Engineer: Which surface does the binder cover? The target is a Bacillaceae protein of unknown function, possibly just one domain of it, and the binder is a 73-residue minibinder.

Target: MKIRITEGRGWYTDKVGEVFDVVGRWGSHKYIVNNNGDTENYFVSDGYCEIVDESNSEADAINSPQHYTNGRFETIEIIEEITKGYDNGYVSYCVGNALKYLARAPYKHGEPTEDLRKAAKYIEFAIEHLAKEGE

Starting binder: DLLDALDRYAQSDSPEIRRFARRMKRLFRNNGGDPEDAFDILLSLSLQTDPDPDDFKDFAQDIIDAIGEALSQ

Folding the sequences together gives this model.
């Protein structure tokens, strides 16, 4: 899959019209791109580019191991949408991690208890933090 | 101040915190050093690396505070 820069920002401020190979996603809003052989450290935000080659994009990269990671690919989109509803950054961070462990619990260890306990830990941290703000 | 906080934690006694702080700093700087990207980097990296909640509690709080301060400037 390839994208073209449509609006300049950050490291691609002067690169409008340039085309990059997509190597993955970072969160729900960014592509990871190949930038001169660096396949890990450069992002392009969704609102700043357009898709110009969709080869196998609808197959969800099921047949492409380098695009497919652990867990459900839609989980990160749900996490980012839910965390937007929290005004406090630390609470949002805790909720995001708790949601990850809730979603992962059925699959990671063949038994959900450890991940459920991690989710509960993050929820307790969020509640504790909110209680301090009420003071 | 976000870069200062990341540099401080890159010298942490915890190898996991050192590695995380250095990785986050690299991503943050390579993508333009914009505080509006920093929370997304922190959260996504936490989701990918599975850090221990207890060990990272203070680190995460300090970094998020530093992000908030940078965004208010």
């Amino acid at each position: 899959m390839k994208i073209r820069i449509t609006e300049g920002r950050g490291w691609y401020t002067d690169k409008v019209g340039e085309v990059f190979d997509v190597v993955g996603r970072w969160g729900s809003h960014k592509y990871i791109v190949n930038n001169n052989g660096d396949t890990e450290n450069y992002f392009v935000s969704d609102g700043y580019c357009e898709i110009v080659d969709e080869s196998n994009s609808e197959a969800d990269a099921i047949n492409s191991p380098q695009h497919y990671t652990n867990g459900r690919f839609e989980t990160i989109e749900i996490i980012e949408e839910i965390t937007k509803g929290y005004d406090n950054g630390y609470v949002s961070y805790c909720v995001g991690n708790a949601l990850k462990y809730l979603a992962r619990a059925p699959y990671k260890h063949g038994e959900p208890t450890e991940d459920l306990r991690k989710a509960a830990k993050y929820i307790e941290f969020a509640i504790e933090h909110l209680a301090k703000e009420g003071e | 101040d976000l870069l200062d906080a990341l540099d401080r934690y890159a010298q942490s006694d915890s190898p996991e915190i050192r590695r995380f702080a250095r990785r986050m700093k690299r991503l943050f700087r390579n993508n333009g050093g914009d505080p509006e990207d920093a929370f997304d980097i922190l959260l996504s990296l936490s989701l990918q690396t599975d850090p221990d909640p207890d060990d990272f509690k203070d680190f995460a709080q300090d970094i998020i505070d530093a992000i908030g301060e940078a965004l208010s400037q």

Analyst: It covers a helical face around the target's Tyr93, Lys100 and Phe125, plus neighboring strands and loops bearing Trp26, Asn41 and Phe43. All structures and binding effects here are computed estimates, untested by experiment.

Engineer: Take D40E/S44H, in the binder's third helix. Asp40 pairs with target Lys30, and both it and Ser44 touch target Trp26.

Analyst: This mutant is a better predicted binder and becomes the current lead. Binder Glu40 keeps the Lys30 salt bridge, while His44 reaches beyond Trp26 to target Ile76 and Glu80, hydrogen-bonding with the latter. The larger side chain plausibly fills spare room, though either substitution could contribute.

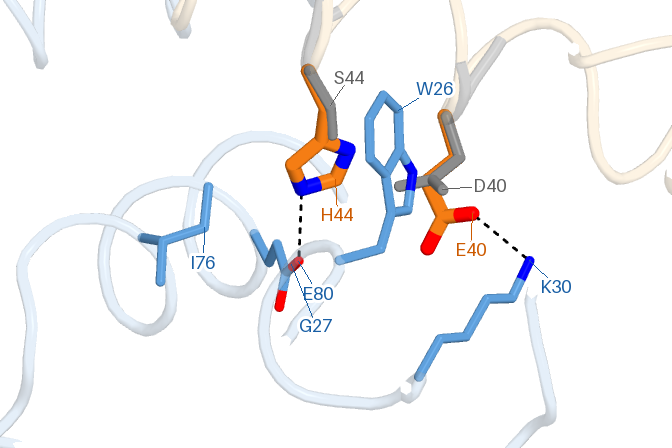
D40E/S44H near target Trp26, Lys30, Ile76 and Glu80, with old side chains gray, new ones orange and target residues blue. Each close-up shows one of several predicted models, with close polar atoms joined by dashes; the text goes by what most predictions agree on, which may be fewer bonds.

Engineer: What about F39T? Phe39, in the same helix, lies against target Gly89, Ser92 and Tyr93.

Analyst: It is predicted to be harmful. Thr39 makes no lasting contact, probably because it is too short to cover the surface the ring did.

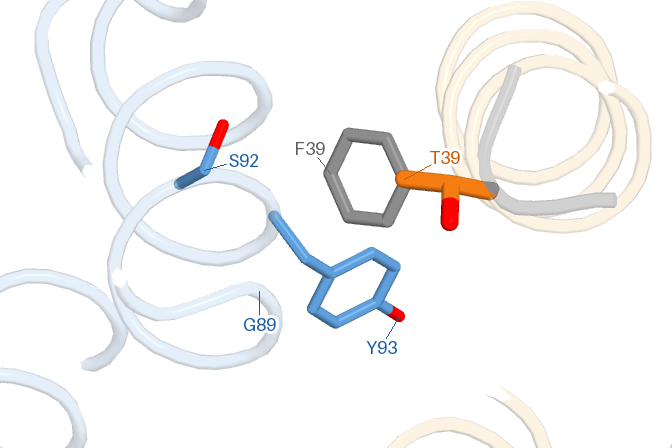
F39T beside target Gly89, Ser92 and Tyr93.

Engineer: And L42N/L47R? Both leucines are in that helix too, Leu42 touching target Tyr93, and Leu47 target Ile79, Asn97 and Lys100.

Analyst: The mutant is a much poorer predicted binder, with no reliable placement on the target, so its contacts can't be read. Losing hydrophobic packing and bringing a positive charge near Lys100 are both possible causes.

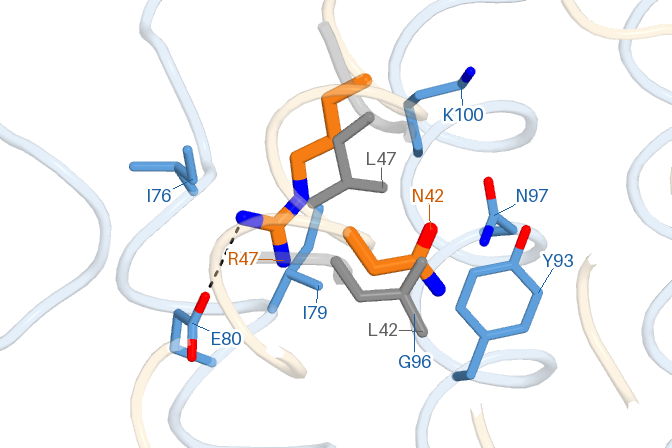
L42N/L47R with target Ile79, Tyr93, Asn97 and Lys100.

Engineer: D37Y/L45E also alters the third helix. Asp37 forms salt bridges with target Arg9 and Lys30, while Leu45 grazes target Trp26.

Analyst: Together they are predicted to be harmful. Tyr37 rests against the same basic residues and hydrogen-bonds to target Ser45, but cannot balance their charge, a likely cost. Glu45 still only grazes Trp26, which loses contact with binder Leu27 and Gln48 but gains binder Glu40 and Ile41.

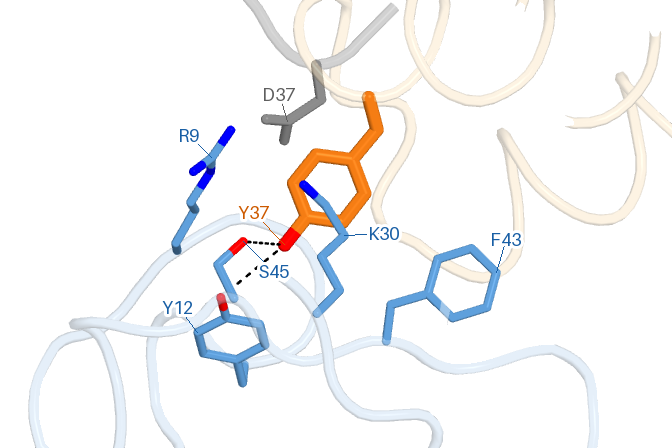
D37Y near target Arg9, Lys30 and Ser45.

Engineer: How does R23M/R26L/F39L fare? In the second helix, Arg23 hydrogen-bonds to target Asn41 and the backbone of target Glu40, and Arg26 touches Asn41. Phe39 covers target Gly89, Ser92 and Tyr93.

Analyst: It is a far poorer predicted binder. Met23 loses hold of the target, Leu26 stays against Asn41, and Leu39 retains only Gly89. Lost hydrogen bonds and a smaller side chain at 39 may both matter.

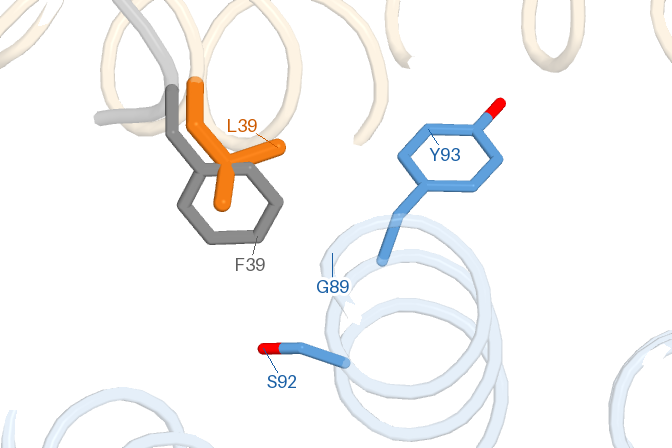
F39L beside target Gly89, Ser92 and Tyr93.

Engineer: Consider N30V/L42V. Asn30, in the second helix, touches target Asn41 and Tyr42, and Leu42 leans on target Tyr93.

Analyst: The pair is predicted to be harmful. Val30 keeps the same neighbors, but Val42 hardly reaches Tyr93. That thinner packing may be responsible, as may valine's poor fit in helices.

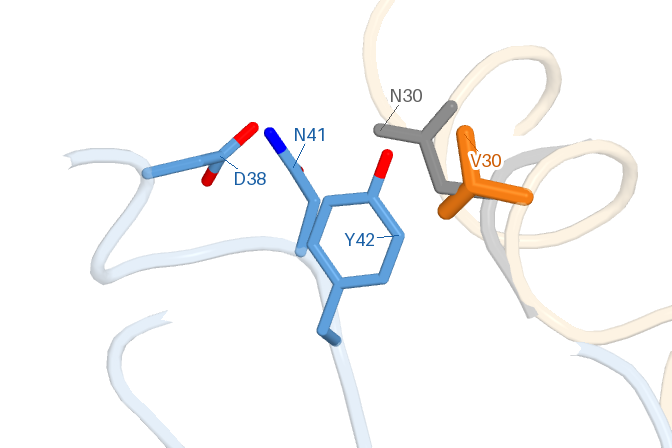
N30V near target Asn41 and Tyr42.

Engineer: What does K57V do? Lys57, in the fourth helix, lies along target Phe125 and forms a salt bridge with target Glu128.

Analyst: It gives a poorer predicted binder. Val57 touches Phe125 and picks up target Tyr90, but the salt bridge goes, as does binder Asp54's packing against target Lys121. Lysine probably suits this spot by offering both a hydrocarbon stem and a charged tip.

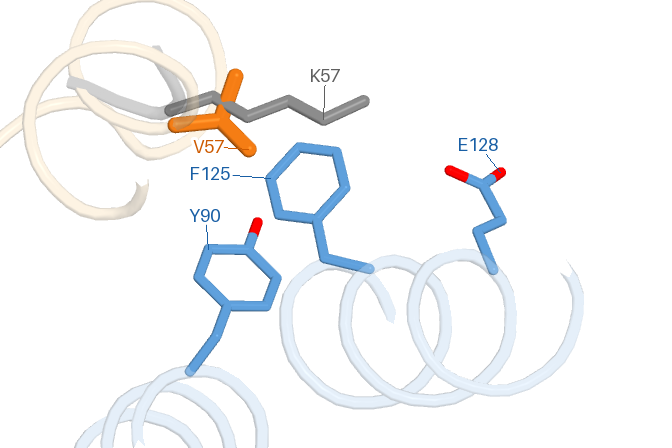
K57V among target Tyr90, Phe125 and Glu128.

Engineer: And H44F/A60M? His44 touches target Trp26, Ile76 and Glu80, hydrogen-bonding to the last, while Ala60 in the fourth helix meets target Tyr93.

Analyst: This is predicted to be harmless but no improvement, so the current lead stays. Phe44 keeps those neighbors and adds target Gly27, without the hydrogen bond. Met60 touches Tyr93, while binder Leu42 loses it. The hydrogen bond may be dispensable, or gains and losses may cancel.

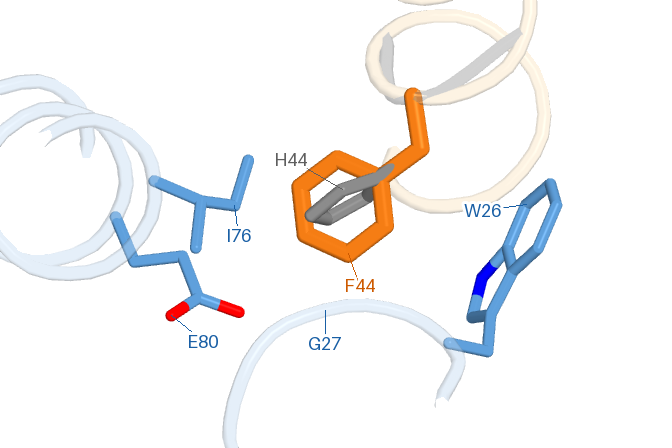
H44F with target Trp26, Gly27, Ile76 and Glu80.

Engineer: D50E is in the loop after the third helix. In the current lead, Asp50 forms salt bridges with target Lys100 and Arg104 and hydrogen-bonds to target Tyr101.

Analyst: The substitution is predicted to be helpful and is carried forward. Glu50 keeps both salt bridges and now nestles against Lys100 as well as Tyr101, though the hydrogen bond goes. Binder Arg26 also pairs with target Asp38. The extra methylene probably lets the acid fit this basic patch more snugly.

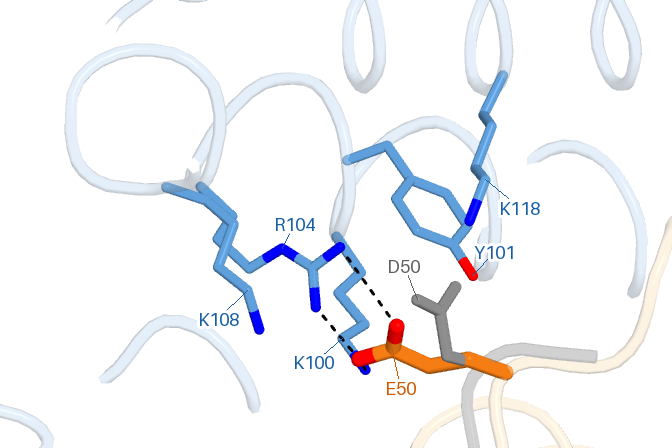
D50E near target Lys100, Tyr101 and Arg104.

Engineer: What about K57V on this new background, where Lys57 still meets target Phe125 and Glu128?

Analyst: Again the mutant is a poorer predicted binder. Val57 touches only Phe125, and binder Arg26 lets go of target Asp38. Both backgrounds lose the Glu128 salt bridge, which strengthens that explanation.

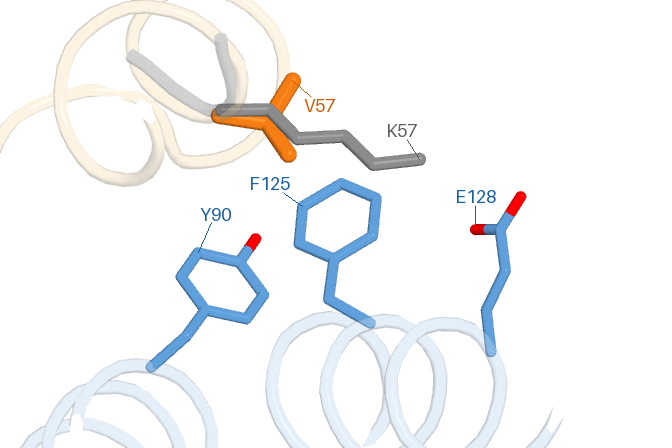
K57V beside target Tyr90, Phe125 and Glu128.

Engineer: Take R23K/D34L/Q61I. Arg23 hydrogen-bonds to target Glu40 and Asn41, loop residue Asp34 has no stable partner in the current lead, and Gln61 in the fourth helix touches target Tyr90.

Analyst: This mutant is a better predicted binder and takes over as the current lead. Lys23 forms a salt bridge with target Glu40 and keeps the Asn41 hydrogen bond. Leu34 rests against target Arg9, and Ile61 spans target Tyr90 and His129. Some contacts elsewhere go, including binder Arg26's pairing with target Asp38. Better charge pairing and added hydrophobic contact are plausible reasons, but no single substitution can be credited.

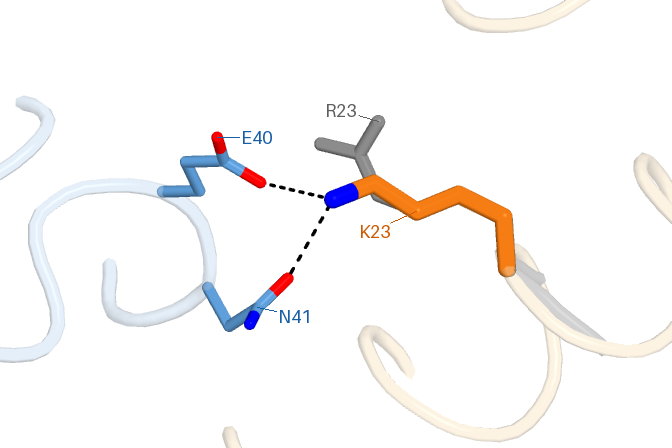
R23K near target Glu40 and Asn41.

Engineer: How about S46I? Ser46, in the third helix, hydrogen-bonds to target Tyr93 and Asn97.

Analyst: It is predicted to be very harmful. Ile46 still touches Tyr93 but cannot make those hydrogen bonds, and binder Asn30, Glu40 and Leu43 lose contacts too. The site seems to need something small and polar.

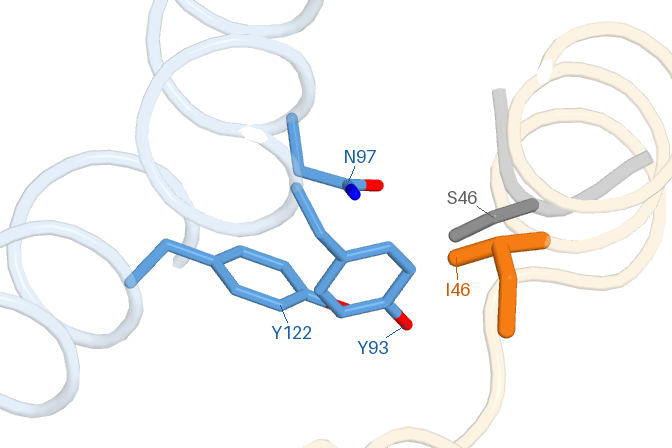
S46I with target Tyr93, Asn97 and Tyr122.

Engineer: And P51V/K57P? Loop residue Pro51 brushes target Tyr93 and Tyr122, and Lys57 has its contacts with target Phe125 and Glu128.

Analyst: That makes a much poorer predicted binder. Val51 remains peripheral, and Pro57 keeps Phe125 without the salt bridge. Proline lacks a backbone amide hydrogen, so it may also distort the fourth helix. Farther off, binder Lys23 loses its polar contacts.

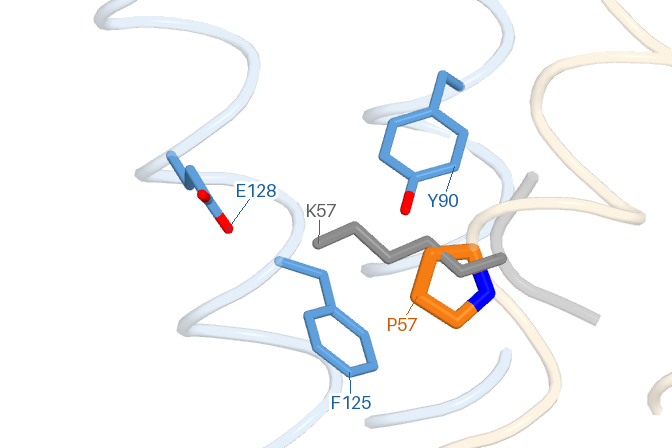
K57P near target Tyr90, Phe125 and Glu128.

Engineer: What of N30H/N31R/L45M? Asn30 touches target Asn41 and Tyr42. Asn31 hydrogen-bonds to target Trp11 and the backbone of Asn41 and Phe43, and Leu45 contacts target Trp26.

Analyst: The combination is predicted to be severely harmful. Arg31 finds no stable partner, His30 and Met45 make only glancing contacts elsewhere, and binder Leu27 leaves Trp26. The binder appears to shift, perhaps because arginine cannot reproduce Asn31's compact hydrogen-bond network, though that substitution isn't isolated.

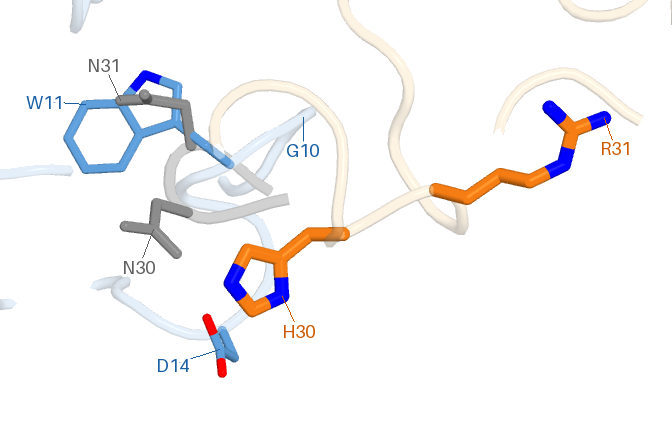
N30H/N31R near target Gly10, Trp11 and Asp14, with the old binder overlaid on the new pose.

Engineer: Consider L27K/L45E/D54E. Leu27, in the second helix, sits against target Trp26, Asn41 and Phe43, and Leu45 against Trp26. Asp54, in the fourth, pairs with target Lys121 and touches Phe125.

Analyst: It is predicted to be harmless, with no gain, and the current lead stands. Lys27 keeps leucine's neighbors, presumably through its hydrocarbon stem, and hydrogen-bonds to Asn41. Glu45 skims Trp26, while Glu54 and binder Lys23 are left without salt bridges. The contacts don't explain why those losses cost so little.

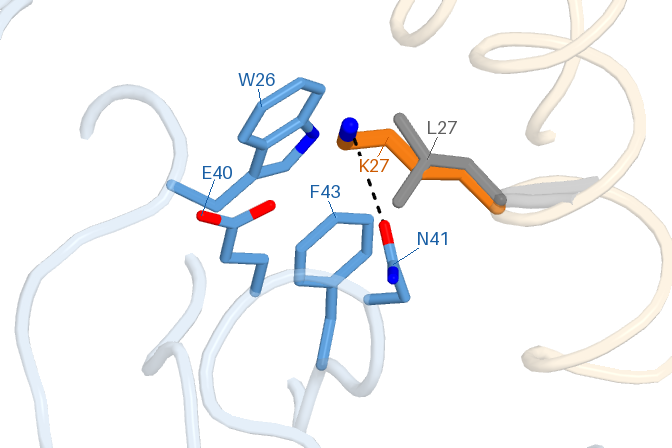
L27K among target Trp26, Asn41 and Phe43.

Engineer: And L42M/H44W/E50V? Leu42 touches target Tyr93, His44 meets target Trp26, Ile76 and Glu80, and Glu50 pairs with target Lys100 and Arg104.

Analyst: This mutant is a far poorer predicted binder. Met42 keeps Tyr93, Trp44 trades Glu80 for target Gln66, and Val50 touches target Tyr101 but forms no salt bridge. Binder Leu47 also loses its backbone hydrogen bond to Lys100. The missing acid is a likely cause, and tryptophan's bulk may add to it.

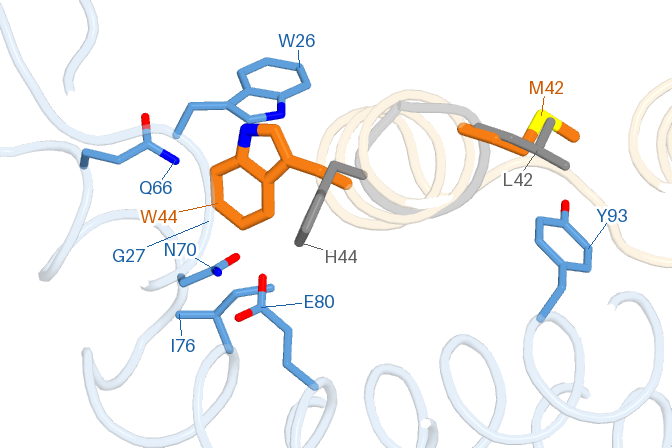
L42M/H44W with target Trp26, Gln66, Ile76, Glu80 and Tyr93.

Engineer: Which design comes out best overall?

Analyst: The one carrying R23K/D34L/D40E/S44H/D50E/Q61I. It is a far better predicted binder than the start, with a confidently modeled interface.

Final binder: DLLDALDRYAQSDSPEIRRFARKMKRLFRNNGGLPEDAFEILLHLSLQTEPDPDDFKDFAIDIIDAIGEALSQ

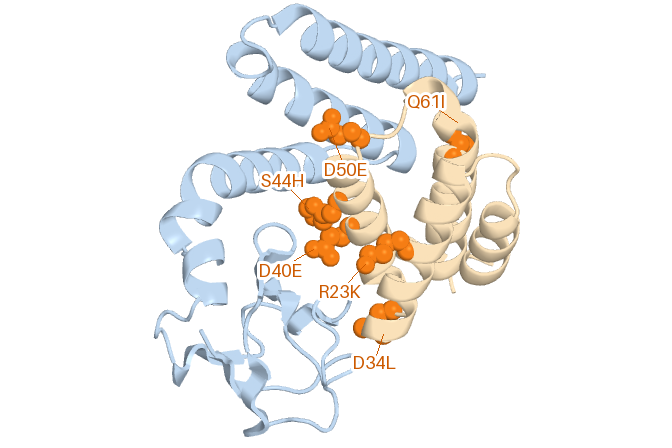
The final complex, with the target pale blue, the binder pale orange and side chains that differ from the start as orange spheres.

Engineer: So what does this target want from a binder?

Analyst: The predictions favor hydrophobic cover around target Tyr90 and Tyr93, from binder Phe39, Leu42 and Ile61, with Leu47 beside target Ile79. They favor a small hydrogen-bonding residue at binder position 46, a modest ring at 44, and asparagine at 31 facing the target backbone. Charges should be complementary: acids at binder 37 and 40 for target Arg9 and Lys30, glutamate at 50 for target Lys100 and Arg104, and lysine at 57 for target Glu128. A hydrogen-bond donor at binder 23 also looks useful, while 27, 45 and 54 seem more tolerant.

They disfavor shrinking binder Phe39, putting a bulky hydrophobe at 46, or giving up the charge at 57. Evidence for the other positions is weaker because it mostly comes from combined substitutions, but it argues against neutralizing the acids at 37 and 50 or replacing Asn31 or Leu47 with arginine.